Designing a nanobody against a glutaredoxin domain-containing protein

The target is a glutaredoxin domain-containing protein from Methanomicrobiales.

Target sequence: MAEVIVYSQKEHPQCEELKGVLREQGVSYREINIHNPEAVIALKEQGCTALEPPVISVRSGNRIQNVLTNDDLFWDGTLIREAVLDLAGKTSSVIT

Starting nanobody, numbered sequentially along the chain: EVQLVESGGGLVQAGGSLRLSCVASGITISNDRLAWYRQPPGNERDWVATIMGGSTYYADSVKGRFTVSRDNAKNTLYLQMNSLEPEDTATYYCWDKDNKIWGQGTLVTVSS

Co-folded model of the target and the binder:
């Protein structure tokens, strides 16, 4: 089963905005601080060199299926809510 | 010289349709993260639509009425605007996020 992972930072308005969208839509996710060594390693494996929170990813088995960085998510300060939901839909779209 | 040039704006009655074009020159936009923005008279620029990674995304105010698309052979980004409302009146800009280039804009006026 695919898993949504949010790489975040405490007291960060954009991180709170992203998590708010996920909670509003009932999307389960695992959260990890973006500065934890585990997160740094995982993001480097995905080719992410900028550690600007938030970053959201979907992992299915051993392969990352999709990653949206802060730069992908926020366009002139506007969170693209539909992109978040599209990514989240890849984790649970098969059986409902 | 690198530029994005919008066209297709004009005056249209409410309920009408327009198709905007954004032609790129000096760069290839085929895999770029691209968007349309609009700036209503006397207001700030607002995000309208994005094409990114084979997917399209829309602001709530235009969803179902506007369609963004890209023709790679023509190096052109399009915005199909249907069921236009007076509130859609704005100067429309294309934006290439990867190259950080704005177009110069095309004015759309929707009369009641």
């Amino acid at each position: 089963m695919a898993e949504v992972i949010v790489y975040s930072q405490k007291e960060h308005p954009q991180c709170e905005e992203l998590k708010g969208v996920l909670r509003e839509q009932g999307v389960s996710y695992r959260e990890i601080n973006i500065h934890n060594p585990e997160a740094v390693i995982a993001l480097k494996e995905q080719g992410c060199t900028a550690l600007e929170p938030p970053v959201i990813s979907v992992r299915s088995g051993n392969r990352i299926q999709n990653v949206l960085t802060n730069d992908d998510l926020f366009w002139d300060g506007t969170l693209i809510r539909e992109a978040v939901l599209d990514l989240a839909g890849k984790t649970s779209s098969v059986i409902t | 010289e690198v530029q994005l040039v919008e066209s297709g704006g004009g005056l249209v009655q409410a309920g009408g349709s327009l198709r905007l074009s954004c032609v790129a020159s000096g760069i290839t936009i085929s895999n770029d993260r691209l968007a349309w923005y609009r700036q209503p008279p006397g207001n700030e620029r607002d995000w309208v639509a994005t094409i990114m990674g084979g997917s399209t995304y829309y602001a709530d105010s235009v969803k179902g009425r506007f369609t963004v698309s890209r023709d790679n052979a023509k190096n052109t980004l399009y915005l199909q605007m249907n069921s236009l409302e007076p509130e859609d009146t704005a100067t429309y800009y294309c934006w290439d996020k990867d190259n950080k280039i704005w177009g110069q804009g095309t004015l759309v006026t929707v009369s009641s």

All structures and binding effects described here come from computation, not from experiment.

Problem 1. What does the replacement Thr50Asp, in the binder's CDR2, do to the starting design?

Solution. Predicted binding is far weaker. Thr50 rests against the target's Trp75 and Ile80, whereas the aspartate variant cannot be placed reliably on the target. Burying a charge beside these hydrophobic side chains is probably costly. The starting sequence remains the working design, the one on which the next step builds.

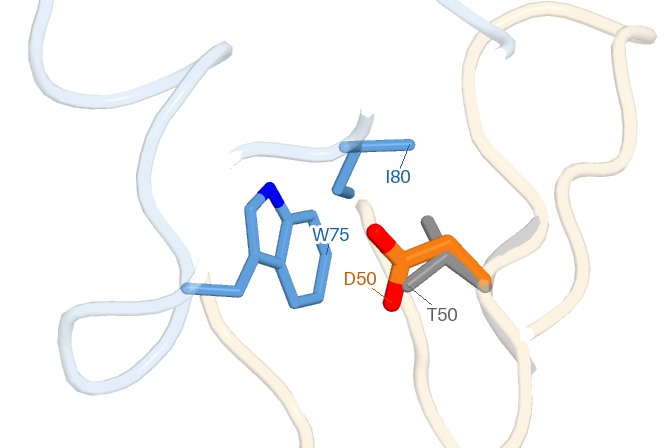
Thr50Asp laid onto the earlier design's pose, with the old side chain in gray, the new one in orange and target Trp75 and Ile80 in blue. Throughout, dashed lines are the polar contacts of just the one model drawn; a bond that most other predictions lack is treated as absent in the text.

Problem 2. What happens when Ser55Arg and Thr56Leu are made together in CDR2?

Solution. The pair is expected to enhance affinity. Ser55 only grazes target Asp86, and Thr56 only grazes target Glu82. The longer, positive Arg55 forms a salt bridge with Asp86 and a hydrogen bond to target Ser93. Leu56 lies against target Val94 and Thr96, and its backbone hydrogen-bonds to that of Val94.

Nearby, binder Gly54 gains hydrogen bonds to Thr96 and binder Ile51 touches the same residue, although Thr50 loses contact with target Ile80. The loop now holds the target's C-terminal tail. Neither replacement can take the credit alone, and both enter the working design.

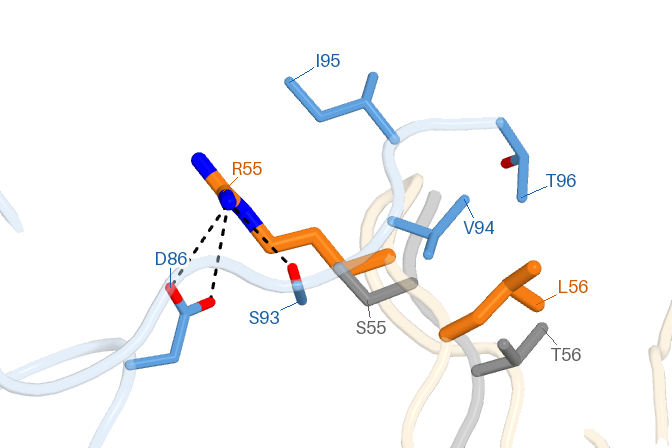
Ser55Arg and Thr56Leu with target Asp86, Ser93, Val94, Ile95 and Thr96.

Problem 3. How does the working design respond to Met52Asn in CDR2 with Lys97Arg in CDR3?

Solution. This step is predicted to impair binding severely, and no dependable complex emerges. Met52 ordinarily touches target Asp72 and Trp75. Lys97 lies along Trp75, forms a salt bridge with target Asp71 and hydrogen-bonds to the target backbone at Asp71 and Phe74. Asparagine offers less hydrophobic surface, and arginine keeps the charge but changes its shape. Either could be responsible, and both are dropped.

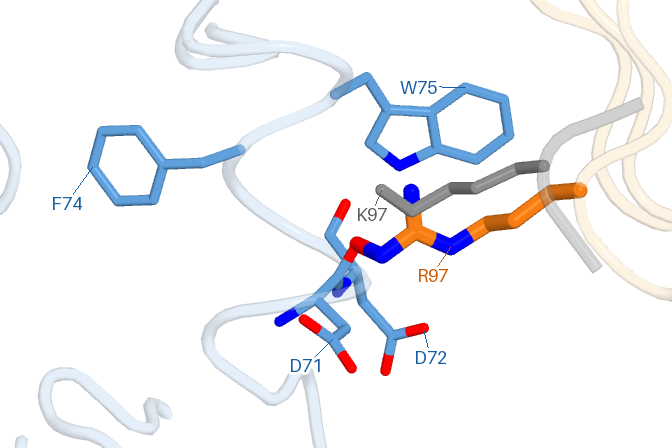
Lys97Arg with target Asp71, Asp72, Phe74 and Trp75.

Problem 4. What is the effect of Gly53His in CDR2?

Solution. Predicted binding is stronger. Gly53 has no lasting contact with the target, while histidine reaches just far enough to brush target Leu68 and Asp72. A polar ring may suit this spot beside a carboxylate, but such light contacts do not fully explain the gain. His53 is carried forward.

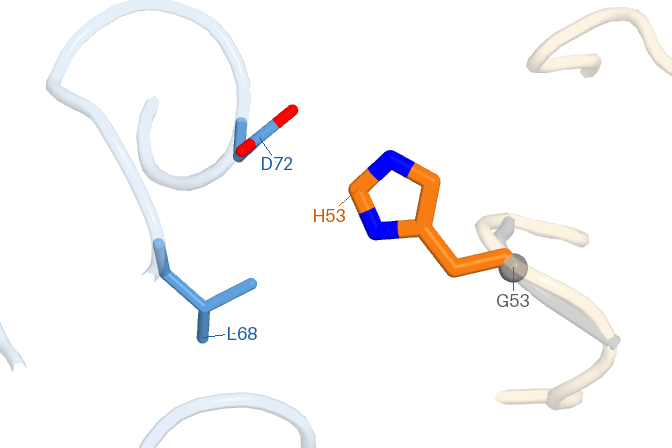
Gly53His with target Leu68 and Asp72.

Problem 5. What follows from combining Arg55Gln and Tyr57Met in CDR2?

Solution. Together they are expected to reduce affinity sharply, leaving no convincing bound arrangement. Neutral glutamine cannot reproduce the salt bridge from Arg55 to target Asp86. Tyr57 spreads across target Ile80, Glu82, Ala83, Asp86 and Ser93 and hydrogen-bonds to Asp86, and methionine has neither its ring nor its hydroxyl. Both replacements plausibly loosen the hold on Asp86, though their effects are not separated here. Neither is kept.

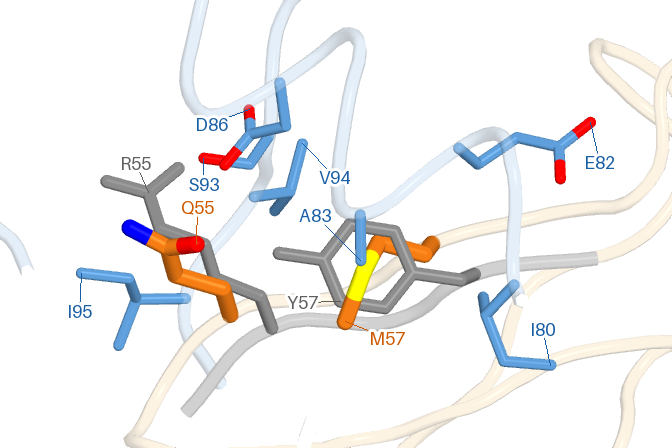
Arg55Gln and Tyr57Met with target Ile80, Glu82, Ala83, Asp86 and Ser93 to Ile95.

Problem 6. How does Tyr58His, also in CDR2, fare?

Solution. Predicted binding is about the same. Position 58 hydrogen-bonds to target Glu82 through its backbone with either residue, which probably explains the tolerance. Binder Arg33 gains a hydrogen bond to the backbone of target Asp71, without evident benefit. The working design keeps Tyr58.

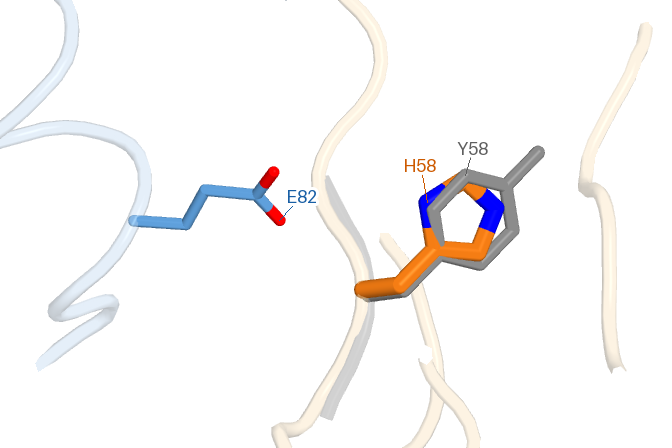
Tyr58His with target Glu82.

Problem 7. What does Tyr57Ser do in CDR2?

Solution. It is predicted to impair binding greatly, and the binder's position on the target becomes uncertain. Serine retains a hydroxyl, but is probably too short to cover the surface around target Ile80 and Ala83 while reaching Asp86 as tyrosine does. Tyr57 stays.

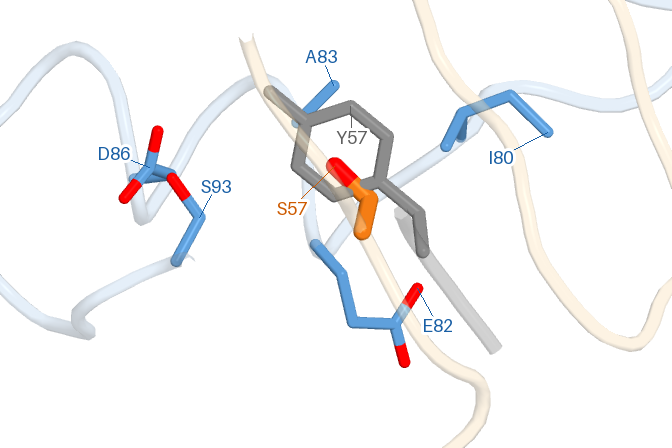
Tyr57Ser with target Ile80, Glu82, Ala83, Asp86 and Ser93.

Problem 8. What happens with Thr50Phe in CDR2?

Solution. Predicted binding is weaker. In the working design Thr50 touches only target Trp75, and phenylalanine reaches Ile80 as well. Its neighbours shift: binder Met52 and His53 gain contacts with target Leu68 and Asp72 respectively, but binder Tyr37 loses a hydrogen bond to the Trp75 backbone, and Tyr57 loses touch with Ile80. The ring may be too bulky to fit without disturbing its surroundings. Thr50 is retained.

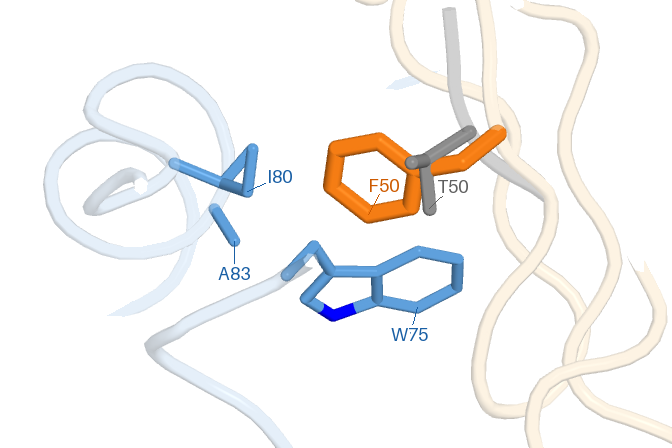
Thr50Phe with target Trp75, Ile80 and Ala83.

Problem 9. How does the CDR2 replacement Tyr57Thr compare with the working design?

Solution. A large drop in affinity is expected, with no trustworthy placement of the binder. Like serine, threonine carries its hydroxyl close to the backbone. It presumably cannot supply either tyrosine's broad contact with the target or its hydrogen bond to Asp86. The replacement is discarded.

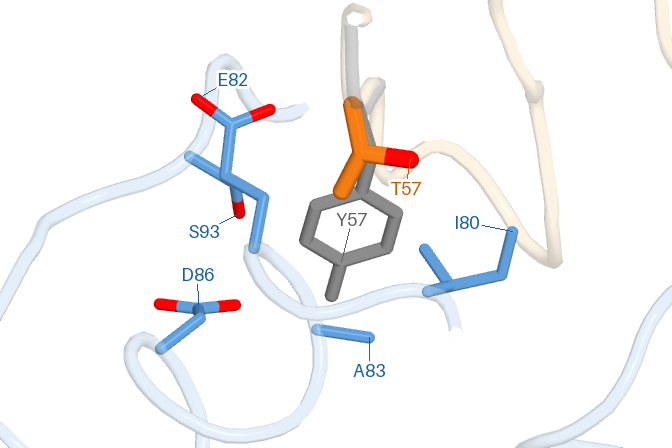
Tyr57Thr laid onto the earlier design's pose, with target Ile80, Glu82, Ala83, Asp86 and Ser93.

Problem 10. What does Thr50Asp do now that the binder carries His53, Arg55 and Leu56?

Solution. Once more, predicted binding is far weaker. Threonine sits against target Trp75, and with aspartate no reliable complex is found. The added contacts with the target's tail apparently cannot offset a carboxylate beside that ring. The working design is unchanged.

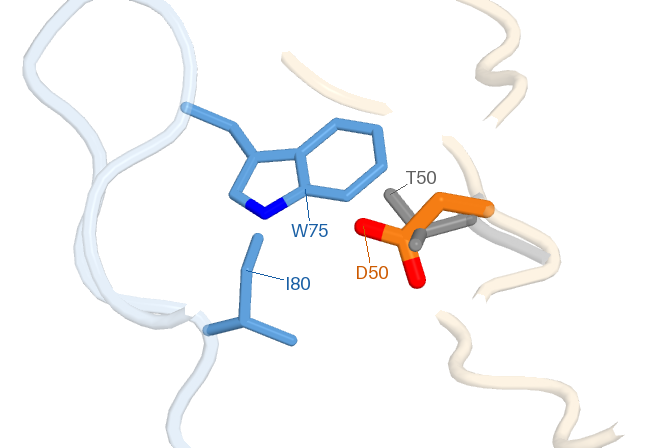
Thr50Asp laid onto the earlier design's pose, with target Trp75 and Ile80.

Problem 11. What is the combined effect of Gly54Ser and Arg55Ser in CDR2?

Solution. The pair is predicted to impair binding severely. Ser54 lacks the hydrogen bonds that the glycine backbone makes to target Thr96, and Ser55 merely skims target Asp86 where arginine forms a salt bridge. Binder Leu56, though unchanged, loses its backbone bond to target Val94 and its contacts with Val94 and Thr96. The loop largely lets go of the tail, and this step alone cannot say which replacement matters more. Both are rejected.

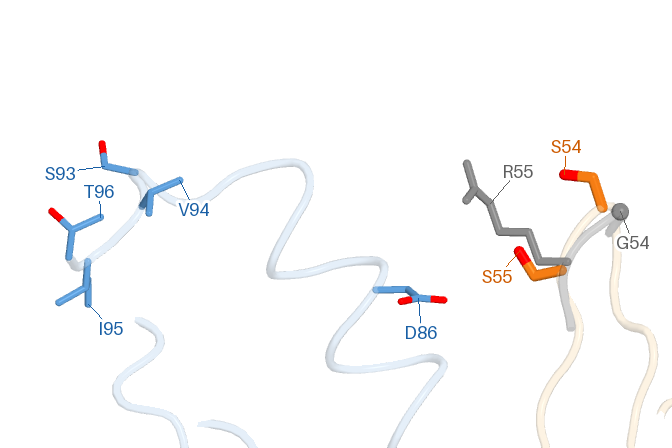
Gly54Ser and Arg55Ser with target Asp86, Ser93, Val94, Ile95 and Thr96.

Problem 12. What does Arg55Ser do by itself?

Solution. It is expected to reduce affinity, though less than the preceding pair. The salt bridge to target Asp86, the hydrogen bond to Ser93 and the contact with Ile95 give way to faint touches on Asp86 and Ser93. Binder Gly54 also loses part of its hydrogen bonding to target Thr96.

The comparison suggests that Gly54Ser adds harm of its own in step 11, perhaps because glycine allows a backbone shape that pairs with the tail. Arg55 stays.

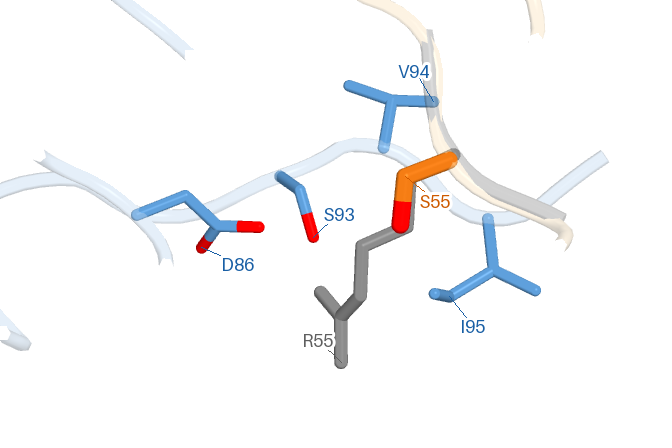
Arg55Ser with target Asp86, Ser93, Val94 and Ile95.

Problem 13. How do Arg33Gln in CDR1 and Thr50Tyr in CDR2 fare together?

Solution. Predicted binding is much weaker. Gln33 still touches target Trp75 but gives up arginine's salt bridges to Asp71 and Asp72. Tyr50 adds target Ile80 to threonine's contact with Trp75. In the binder's framework, Tyr37 loses its hold on the Trp75 backbone and on Asp76, and Trp47 trades Ile80 for Glu82. Binder Met52 gains contacts with Ile80 and Ala83.

Lost charge pairing and crowding by a large ring are both plausible causes. Neither replacement is adopted.

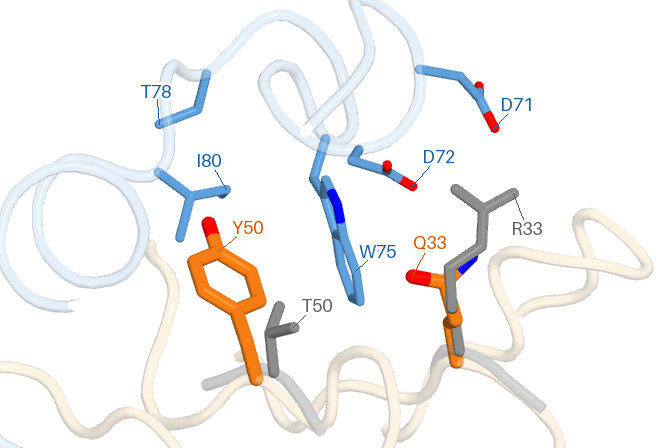
Arg33Gln and Thr50Tyr with target Asp71, Asp72, Trp75, Thr78 and Ile80.

Problem 14. What results from Tyr57Asp in CDR2?

Solution. Affinity is expected to fall steeply, and the model settles on no clear binding position. Aspartate removes the ring and would put a negative charge near target Glu82 and Asp86, both of which tyrosine touches. Repulsion may contribute, but neutral serine and threonine also do badly, so losing tyrosine's size and reach is the likelier common cause. Tyr57 remains.

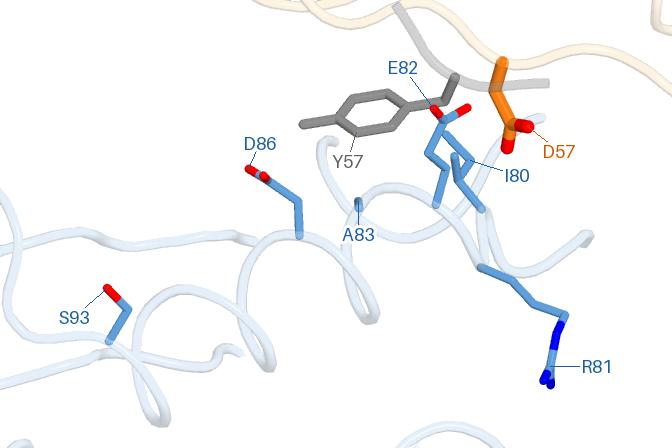
Tyr57Asp with target Ile80, Arg81, Glu82, Ala83, Asp86 and Ser93.

Problem 15. What happens when CDR2 receives both Gly54Leu and Arg55Tyr?

Solution. This combination is predicted to impair binding greatly, and it yields no well-defined complex. Leucine may disturb the backbone geometry that lets Gly54 bond to target Thr96, while tyrosine lacks the charge with which Arg55 engages target Asp86. The step does not separate these possibilities, and both replacements are set aside.

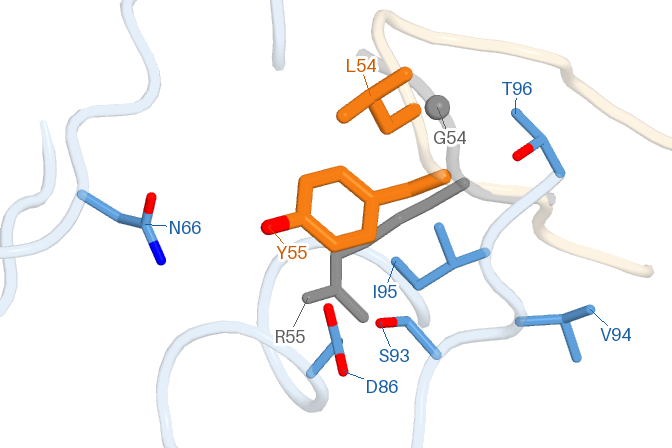
Gly54Leu and Arg55Tyr with target Asn66, Asp86 and Ser93 to Thr96.

Problem 16. What is the effect of Thr50Ile in CDR2?

Solution. It is predicted to improve binding. Isoleucine keeps threonine's contact with target Trp75 and extends to Ile80. Binder His53 gains contact with target Asp72 and Tyr57 loses contact with Ile80, but both shifts also occur with Phe50, so they do not explain the different outcomes.

Shape is a likelier reason. Isoleucine is branched like threonine, wholly nonpolar and smaller than phenylalanine, so it may fill this hydrophobic space without crowding it. Ile50 joins the working design.

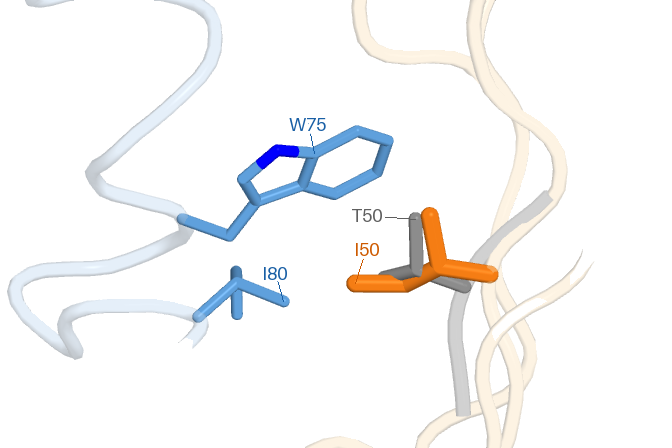
Thr50Ile with target Trp75 and Ile80.

Problem 17. How does the working design respond to Leu34Met in CDR1?

Solution. Expected affinity hardly changes. Leucine and methionine are both hydrophobic, and each makes only glancing contact with target Trp75, so the interface probably senses little difference. Leu34 is kept.

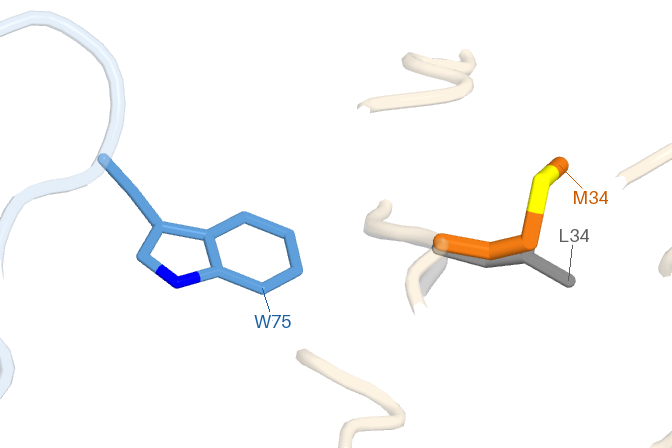
Leu34Met with target Trp75.

Problem 18. What does Arg55Tyr do as a single CDR2 replacement?

Solution. Predicted binding is weaker. Tyrosine still lies against target Ser93 and Ile95, but the salt bridge to Asp86 and the hydrogen bond to Ser93 disappear. Binder Tyr57 also loses its hydrogen bond to Asp86. Since small serine and large tyrosine both fall short, arginine's charge and hydrogen bonding seem to matter more than bulk. The greater loss in step 15 also casts suspicion on Gly54Leu, although that design differs at position 50. Arg55 is retained.

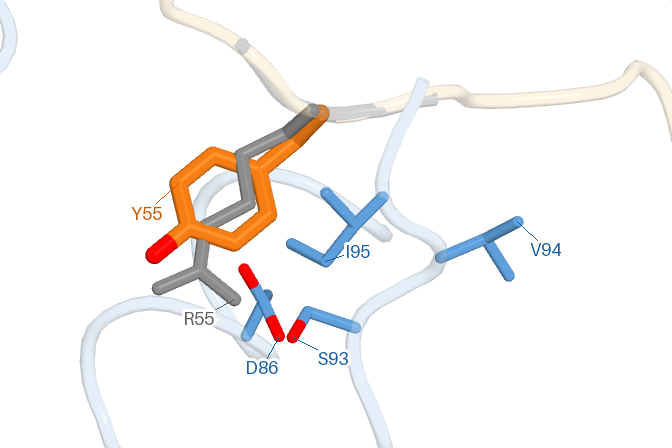
Arg55Tyr with target Asp86, Ser93, Val94 and Ile95.

Problem 19. What follows from Asp32Asn in CDR1?

Solution. Predicted binding is essentially unchanged. Neither residue makes a persistent contact with the target, which may be why removing a negative charge here brings no clear benefit, even against an acidic site. The working design keeps Asp32.

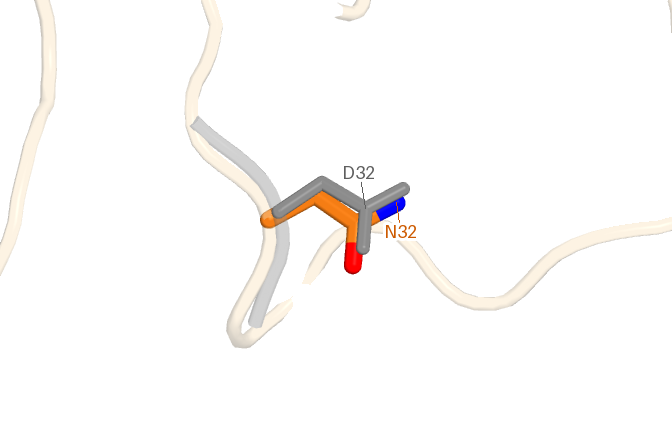
Asp32Asn, with no target residue near enough to be drawn.

The best design overall is the one reached in step 16, carrying Thr50Ile, Gly53His, Ser55Arg and Thr56Leu. Its predicted binding is far stronger than that of the starting nanobody, and its interface is modelled with confidence.

Final sequence: EVQLVESGGGLVQAGGSLRLSCVASGITISNDRLAWYRQPPGNERDWVAIIMHGRLYYADSVKGRFTVSRDNAKNTLYLQMNSLEPEDTATYYCWDKDNKIWGQGTLVTVSS

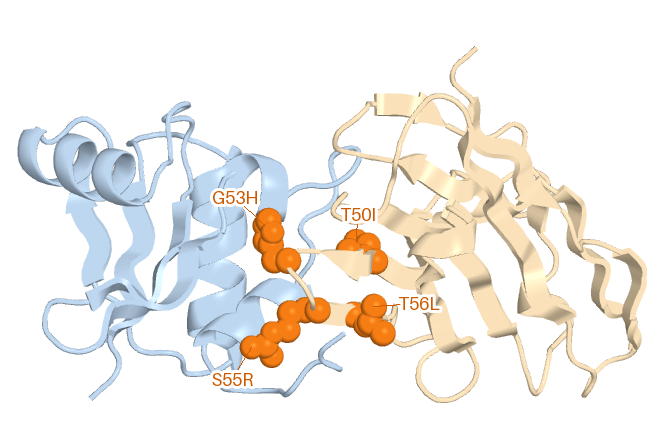
The whole final complex, with the target in pale blue, the binder in pale orange and the side chains that differ from the start as orange spheres.

Against this target, the predictions favor a binder that surrounds Trp75 with nonpolar surface and meets the nearby aspartates with positive charge. Binder Ala35, Ile50, Met52 and Trp95 contact the tryptophan, while Arg33 pairs with target Asp71 and Asp72, and Lys97 with Asp71. From the framework, Tyr37 meets target Asp76, and Trp47 meets Ile80 and Glu82. Position 50 does best with a medium-sized, branched hydrophobic side chain. Arg33, Met52 and Lys97 are replaced only in paired steps, so their individual importance is inferred from their contacts.

The predictions also favor a CDR2 that holds target Asp86 and runs alongside the tail from Ser93 to Thr96. That means glycine at binder position 54 for backbone pairing, a long positive arginine at 55, a hydrophobic leucine at 56 (introduced only together with Arg55), and tyrosine's ring and hydroxyl at 57. Histidine is preferred to glycine at 53, where it hydrogen-bonds to target Asp72 in the final model.

The replacements tried at binder positions 32, 34 and 58 make little predicted difference. The predictions argue against aspartate or an aromatic ring at 50, adding a side chain at 54, removing the positive charge at 55, and putting a short polar residue at 57.